Substitutions in a nanobody modelled against a Negativicutes histidine kinase

The surface covered by this nanobody comprises a long loop, a short helix and an adjoining strand region of a histidine kinase from Negativicutes, of which the sequence shown may be a single domain. All structures and binding outcomes described here are computed, and none is measured by experiment.

Target sequence: MDFEKDELQTQILDNMPYGVYCLDPTRTIKYWSKGAEMISGYSAEEMIGRHCYENWLDHIDNQGVHLCKTMCPMTATMFDGKPRKAKVWLKAKNGARVPVLVQTAPLYQDSKIVGAIEYFYQIEDL

Starting nanobody: EVQLVESGGGLVQAGGSLRLSCVASGIDVDDNYMAWYRQPPGNERDWVATIVSSLTKYADSVKGRFTVSRDNAKNTLYLQMNSLEPEDTATYYCWDLEDSIWGQGTLVTVSS

Numbering is sequential along each chain and follows no antibody scheme. Substitutions always refer to the binder, and each mutant is built on and compared with the best design so far, initially the starting nanobody.

The CDR2 mutant T50->V/V52->F/S53->N ranks far worse. In the starting binder, T50 grazes target T70 and M71, V52 rests on target M71 and A76, and S53 lies against target F79 and D80. The mutant cannot be placed reliably, so its contacts offer no explanation, although a phenyl ring at position 52 might crowd the helix.

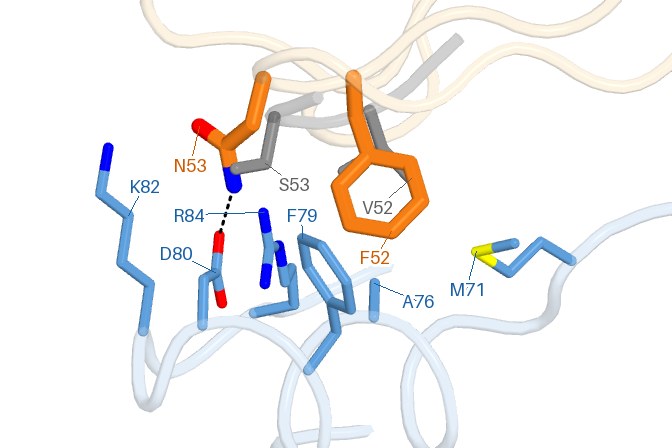
V52->F/S53->N beside target M71, A76, F79 and D80, with old side chains in gray, new ones in orange and target residues in blue. In every panel, a dashed line is a polar contact in that particular model; the description keeps to bonds found in a majority of the models.

D31->Y/T50->V/L97->Y is predicted to be deleterious. In CDR1, Y31 gives up the salt bridge to target K82, though it still packs there and adds a backbone hydrogen bond to target R84. Binder V50 sits closer against target T70 and M71, while position 97 in CDR3 moves from target P73 and A86 to D61 and L67. The lost charge pair is one plausible cost.

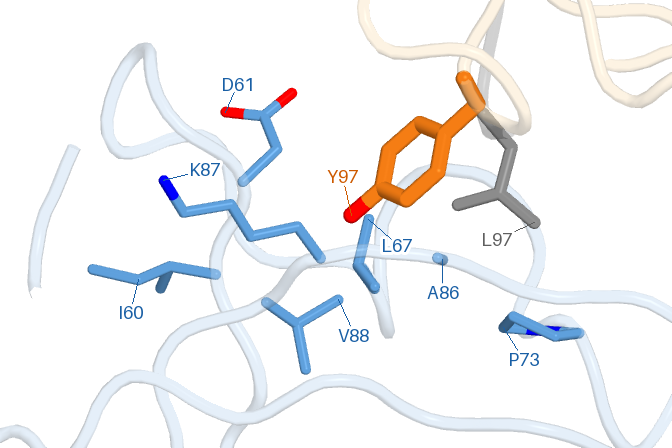
L97->Y among target D61, L67, P73 and A86.

T50->Y/S54->H/E98->W/S100->D ranks better and becomes the best design so far. The pose shifts, and binder Y33 and W47 release target T70. Where threonine made little contact, Y50 hydrogen-bonds to target D61 and packs against V65, L67 and M71 of the same loop. H54 turns a marginal contact with target F79 into packing on both T75 and F79. Binder E98 touched only target K85, whereas W98 covers K85, A86, K87 and L101 and forms a backbone hydrogen bond to K87. Position 100 trades its bond to the target K87 backbone for one to N62, and binder D30 gains a salt bridge to target K82. The larger rings probably fill surface that was left uncovered, but no single substitution can be credited.

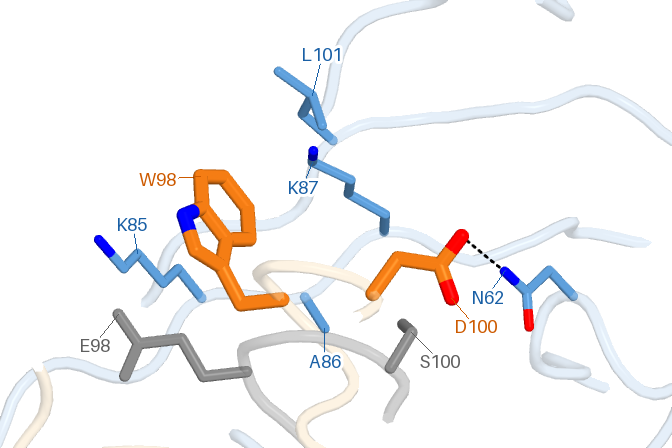
E98->W/S100->D with target N62, K85, A86, K87 and L101.

Predicted binding is weaker for K57->Y/W98->T. In CDR2, Y57 keeps the contact with target M71 but lacks the lysine's hydrogen bond to the target H66 backbone. T98 packs on target K85 and bonds to its backbone, yet loses A86, K87 and L101, suggesting that threonine is too small to span these strands.

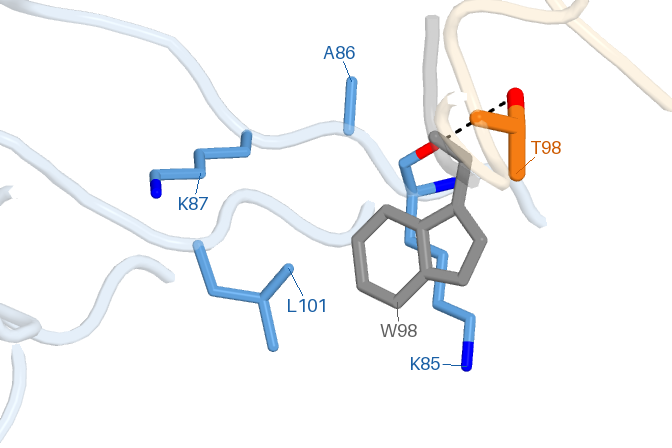
W98->T against target K85, A86, K87 and L101.

With D30->W/D100->Y, predicted affinity is higher, and both substitutions are carried forward. In CDR1, W30 replaces the salt bridge to target K82 with packing on that lysine and a hydrogen bond to target D80, a combination that suits an indole's broad face and NH group. Y100 exchanges the hydrogen bond to target N62 for one to the K87 backbone and packs on target N62, K87, W89 and L126. Binder L97 also gains contacts with target D61, L67 and the K87 backbone. Either substitution could account for the improvement.

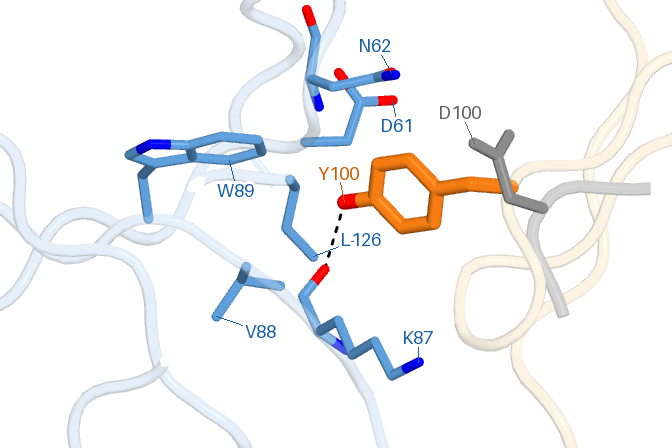
D100->Y near target N62, K87, W89 and L126.

K57->H/L97->M ranks worse. H57 stays on target M71 and adds C68 but forfeits the hydrogen bond to the H66 backbone. M97 retains the leucine's contacts with target L67, A86, K87 and V88 while losing D61. Either loss may contribute.

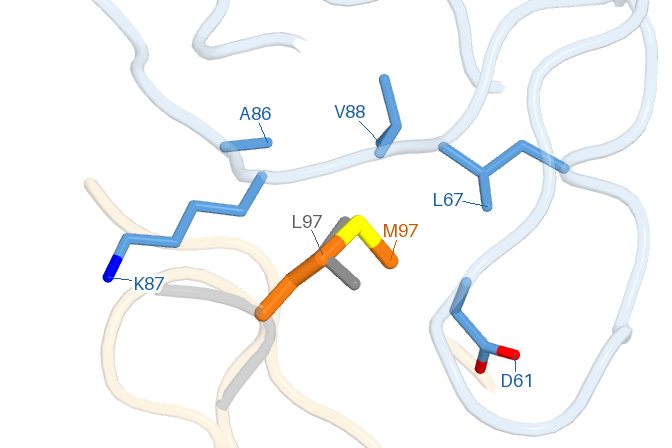
L97->M with target D61, L67, A86, K87 and V88.

W30->D/K57->H/L97->M is predicted to be strongly deleterious. Binder D30 recovers its salt bridge to target K82 but loses the hydrogen bond to D80. H57 now touches only target M71, and M97 only target L67 and A86. Because this mutant differs from the previous one only at position 30, tryptophan appears preferable there, perhaps partly because aspartate brings a negative charge near target D80.

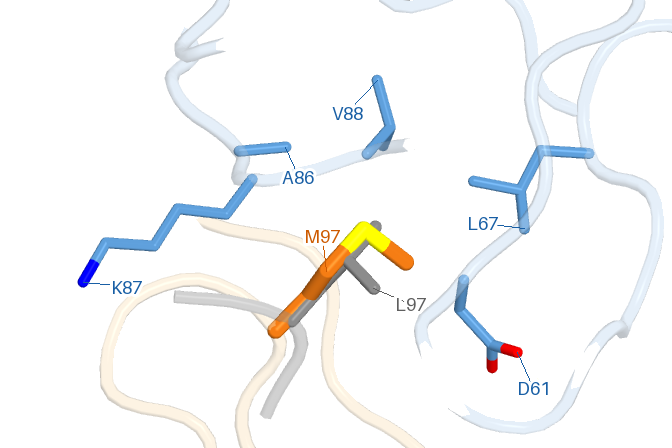
L97->M in the triple mutant, beside target D61, L67, A86 and V88.

K57->H/L97->M/Y100->D ranks better and is adopted as the best design so far. H57 again exchanges the bond to target H66 for packing on C68, M97 keeps only target A86, and D100 abandons the tyrosine's broad contacts to skim target N62. Binder Y50 regains target M71, which it had lost when W30 and Y100 came in. Comparison with K57->H/L97->M credits the gain to aspartate at position 100 in this background, although the reduced contacts do not explain why.

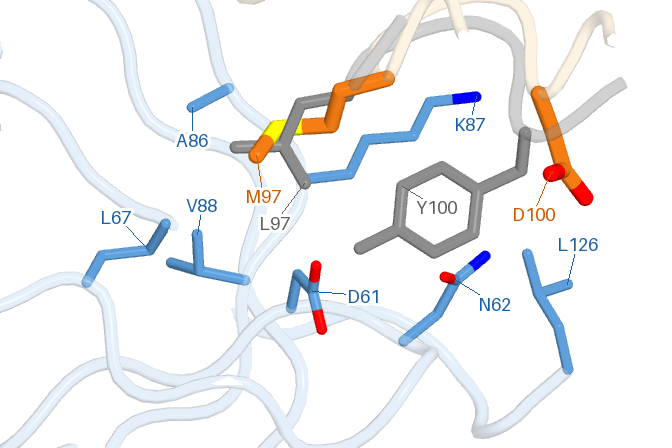
L97->M/Y100->D near target N62, L67, A86 and K87.

Predicted affinity is much lower for D31->H/N32->D/Y50->F/S53->R. No dependable pose emerges, so only the former contacts can guide interpretation. The substitutions remove the carboxylate paired with target K82 and the hydroxyl bonded to target D61. They also put a long, positive side chain where binder S53 fitted against target A76 and R84. Binder N32 had only brushed target K85.

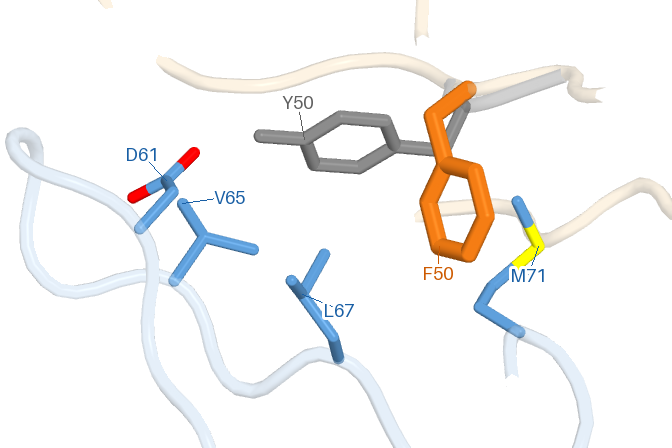
Y50->F laid onto the earlier design's pose, with target D61, V65, L67 and M71.

S53->G/L55->I ranks far worse. Glycine loses the serine's packing on target A76 and its hydrogen bond to R84, whereas I55 contacts target M71, T75 and A76 just as leucine did. Binder W30 also leaves target F79. The missing serine contacts are a likely cause, but a more flexible CDR2 or the different branching of isoleucine could matter too.

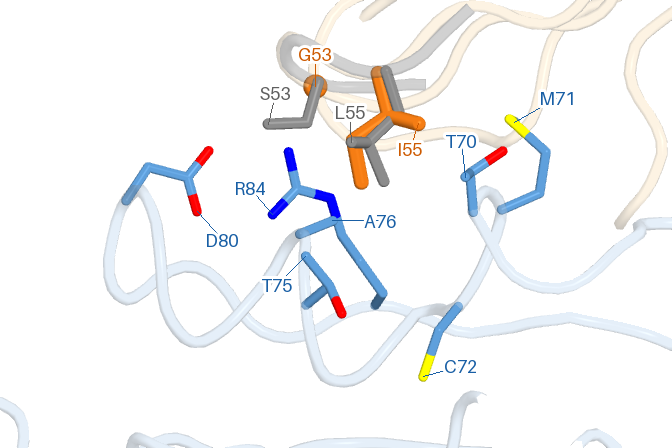
S53->G/L55->I beside target M71, T75, A76 and R84.

For D31->N/Y50->F/W98->F, predicted binding is much weaker. N31 keeps the backbone bond to target R84 but not the salt bridge to K82. F50 remains on target D61, V65 and L67, losing M71 and the hydrogen bond to D61. F98 covers the same residues as tryptophan without the backbone bond to target K87. Much of the packing survives these conservative changes, which suggests that the polar interactions are collectively important.

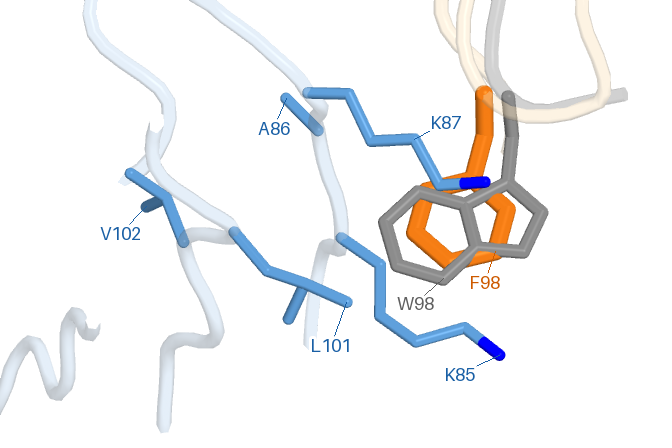
W98->F against target K85, A86, K87 and L101.

D31->E/Y33->M/H54->Y/T56->E is predicted to be strongly deleterious. Its binding position is uncertain, so new contacts cannot be assigned. Binder Y33 had bonded to the target M71 backbone and packed on M71, P73 and A86, a dual role that methionine is unlikely to fill. The other substitutions alter the partner of target K82, the ring on target T75 and F79, and a peripheral contact with target T70 and M71.

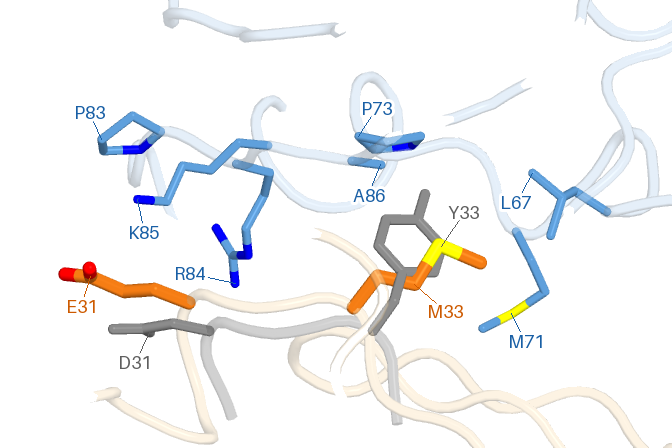
D31->E/Y33->M near target M71, P73, R84 and A86.

Y50->F/D100->S ranks far worse. The mutant has no reliable modelled pose. Binder D100 scarcely reached target N62, whereas Y50 hydrogen-bonded to target D61, so the missing hydroxyl is the more obvious suspect. Position 100 has already mattered in ways its contacts do not reveal, however, and may share responsibility.

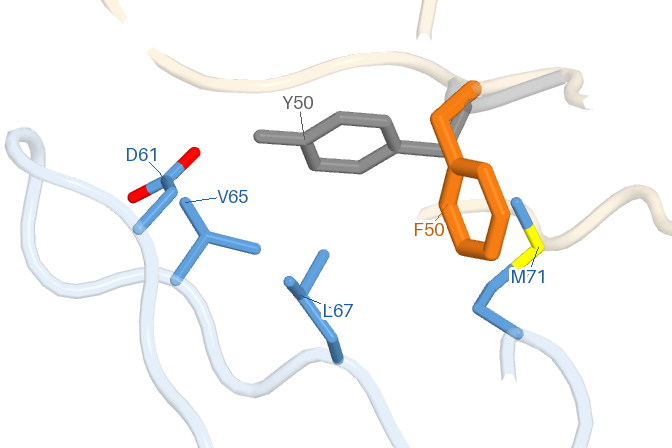
Y50->F superimposed on the earlier design's pose, among target D61, V65, L67 and M71.

Predicted affinity is lower with N32->D/H54->S. Position 32 stays at the fringe of target K85. S54 holds target F79 but loses T75, and a new hydrogen bond from binder S53 to target D80 apparently does not compensate. The histidine ring may span this turn of the helix better than serine can.

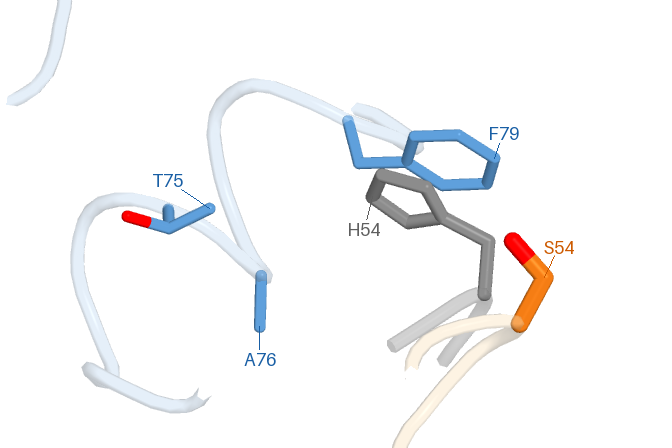
H54->S beside target T75, A76 and F79.

Y50->T/H54->S/M97->R/W98->E gives much weaker predicted binding. The complex cannot be modelled with confidence. The substitutions strip rings from the target's loop, helix and strands at once and introduce charges beside the nonpolar target A86, any of which could be costly.

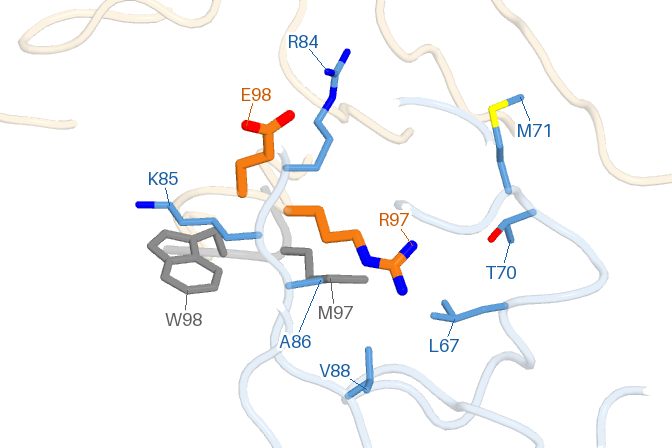
M97->R/W98->E with target L67, M71, R84, K85 and A86.

D31->Q/Y50->E/T56->S ranks far worse. Again the pose is unresolved. Glutamine cannot form the salt bridge to target K82, and glutamate would bring a negative charge toward target D61 and its hydrophobic neighbours. Binder T56 made only glancing contact with target T70 and M71, so its replacement probably matters less.

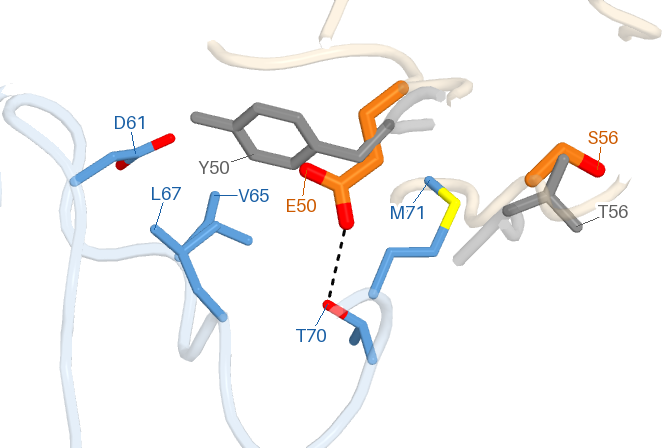
Y50->E/T56->S near target D61, V65, L67, T70 and M71.

The best design overall is the one produced by K57->H/L97->M/Y100->D. It ranks far better than the starting nanobody, has a confidently predicted interface, and differs from the start by D30->W/T50->Y/S54->H/K57->H/L97->M/E98->W/S100->D.

Final sequence: EVQLVESGGGLVQAGGSLRLSCVASGIDVWDNYMAWYRQPPGNERDWVAYIVSHLTHYADSVKGRFTVSRDNAKNTLYLQMNSLEPEDTATYYCWDMWDDIWGQGTLVTVSS

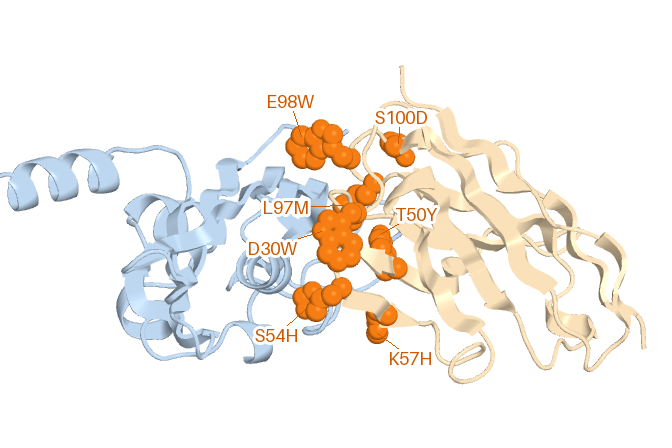
The whole final complex, with the target in pale blue, the binder in pale orange and side chains that differ from the start as orange spheres.

The predictions favor a binder that covers this surface with aromatic side chains that also make hydrogen bonds. On the target loop, binder Y50 bonds to D61 while packing on V65, L67 and M71, and binder Y33 bonds to the M71 backbone. Binder W98 spans target K85 to K87 and L101, while binder W30 engages target F79, D80 and K82, alongside an aspartate at position 31 that pairs with K82. Along the helix, the favored binder residues are a small polar serine at 53, histidine at 54 and leucine at 55. Binder H57 and M97 are supported only in combination with D100, which outranks tyrosine in that setting despite touching less of the target.

Most substitutions were tested in groups, so individual assignments remain inferences. With that caveat, the predictions disfavor replacing the tyrosine at binder position 50, even with phenylalanine, removing the charge at 31, shrinking the rings at 30, 54 or 98, and exchanging the serine at 53 for either glycine or a bulkier residue.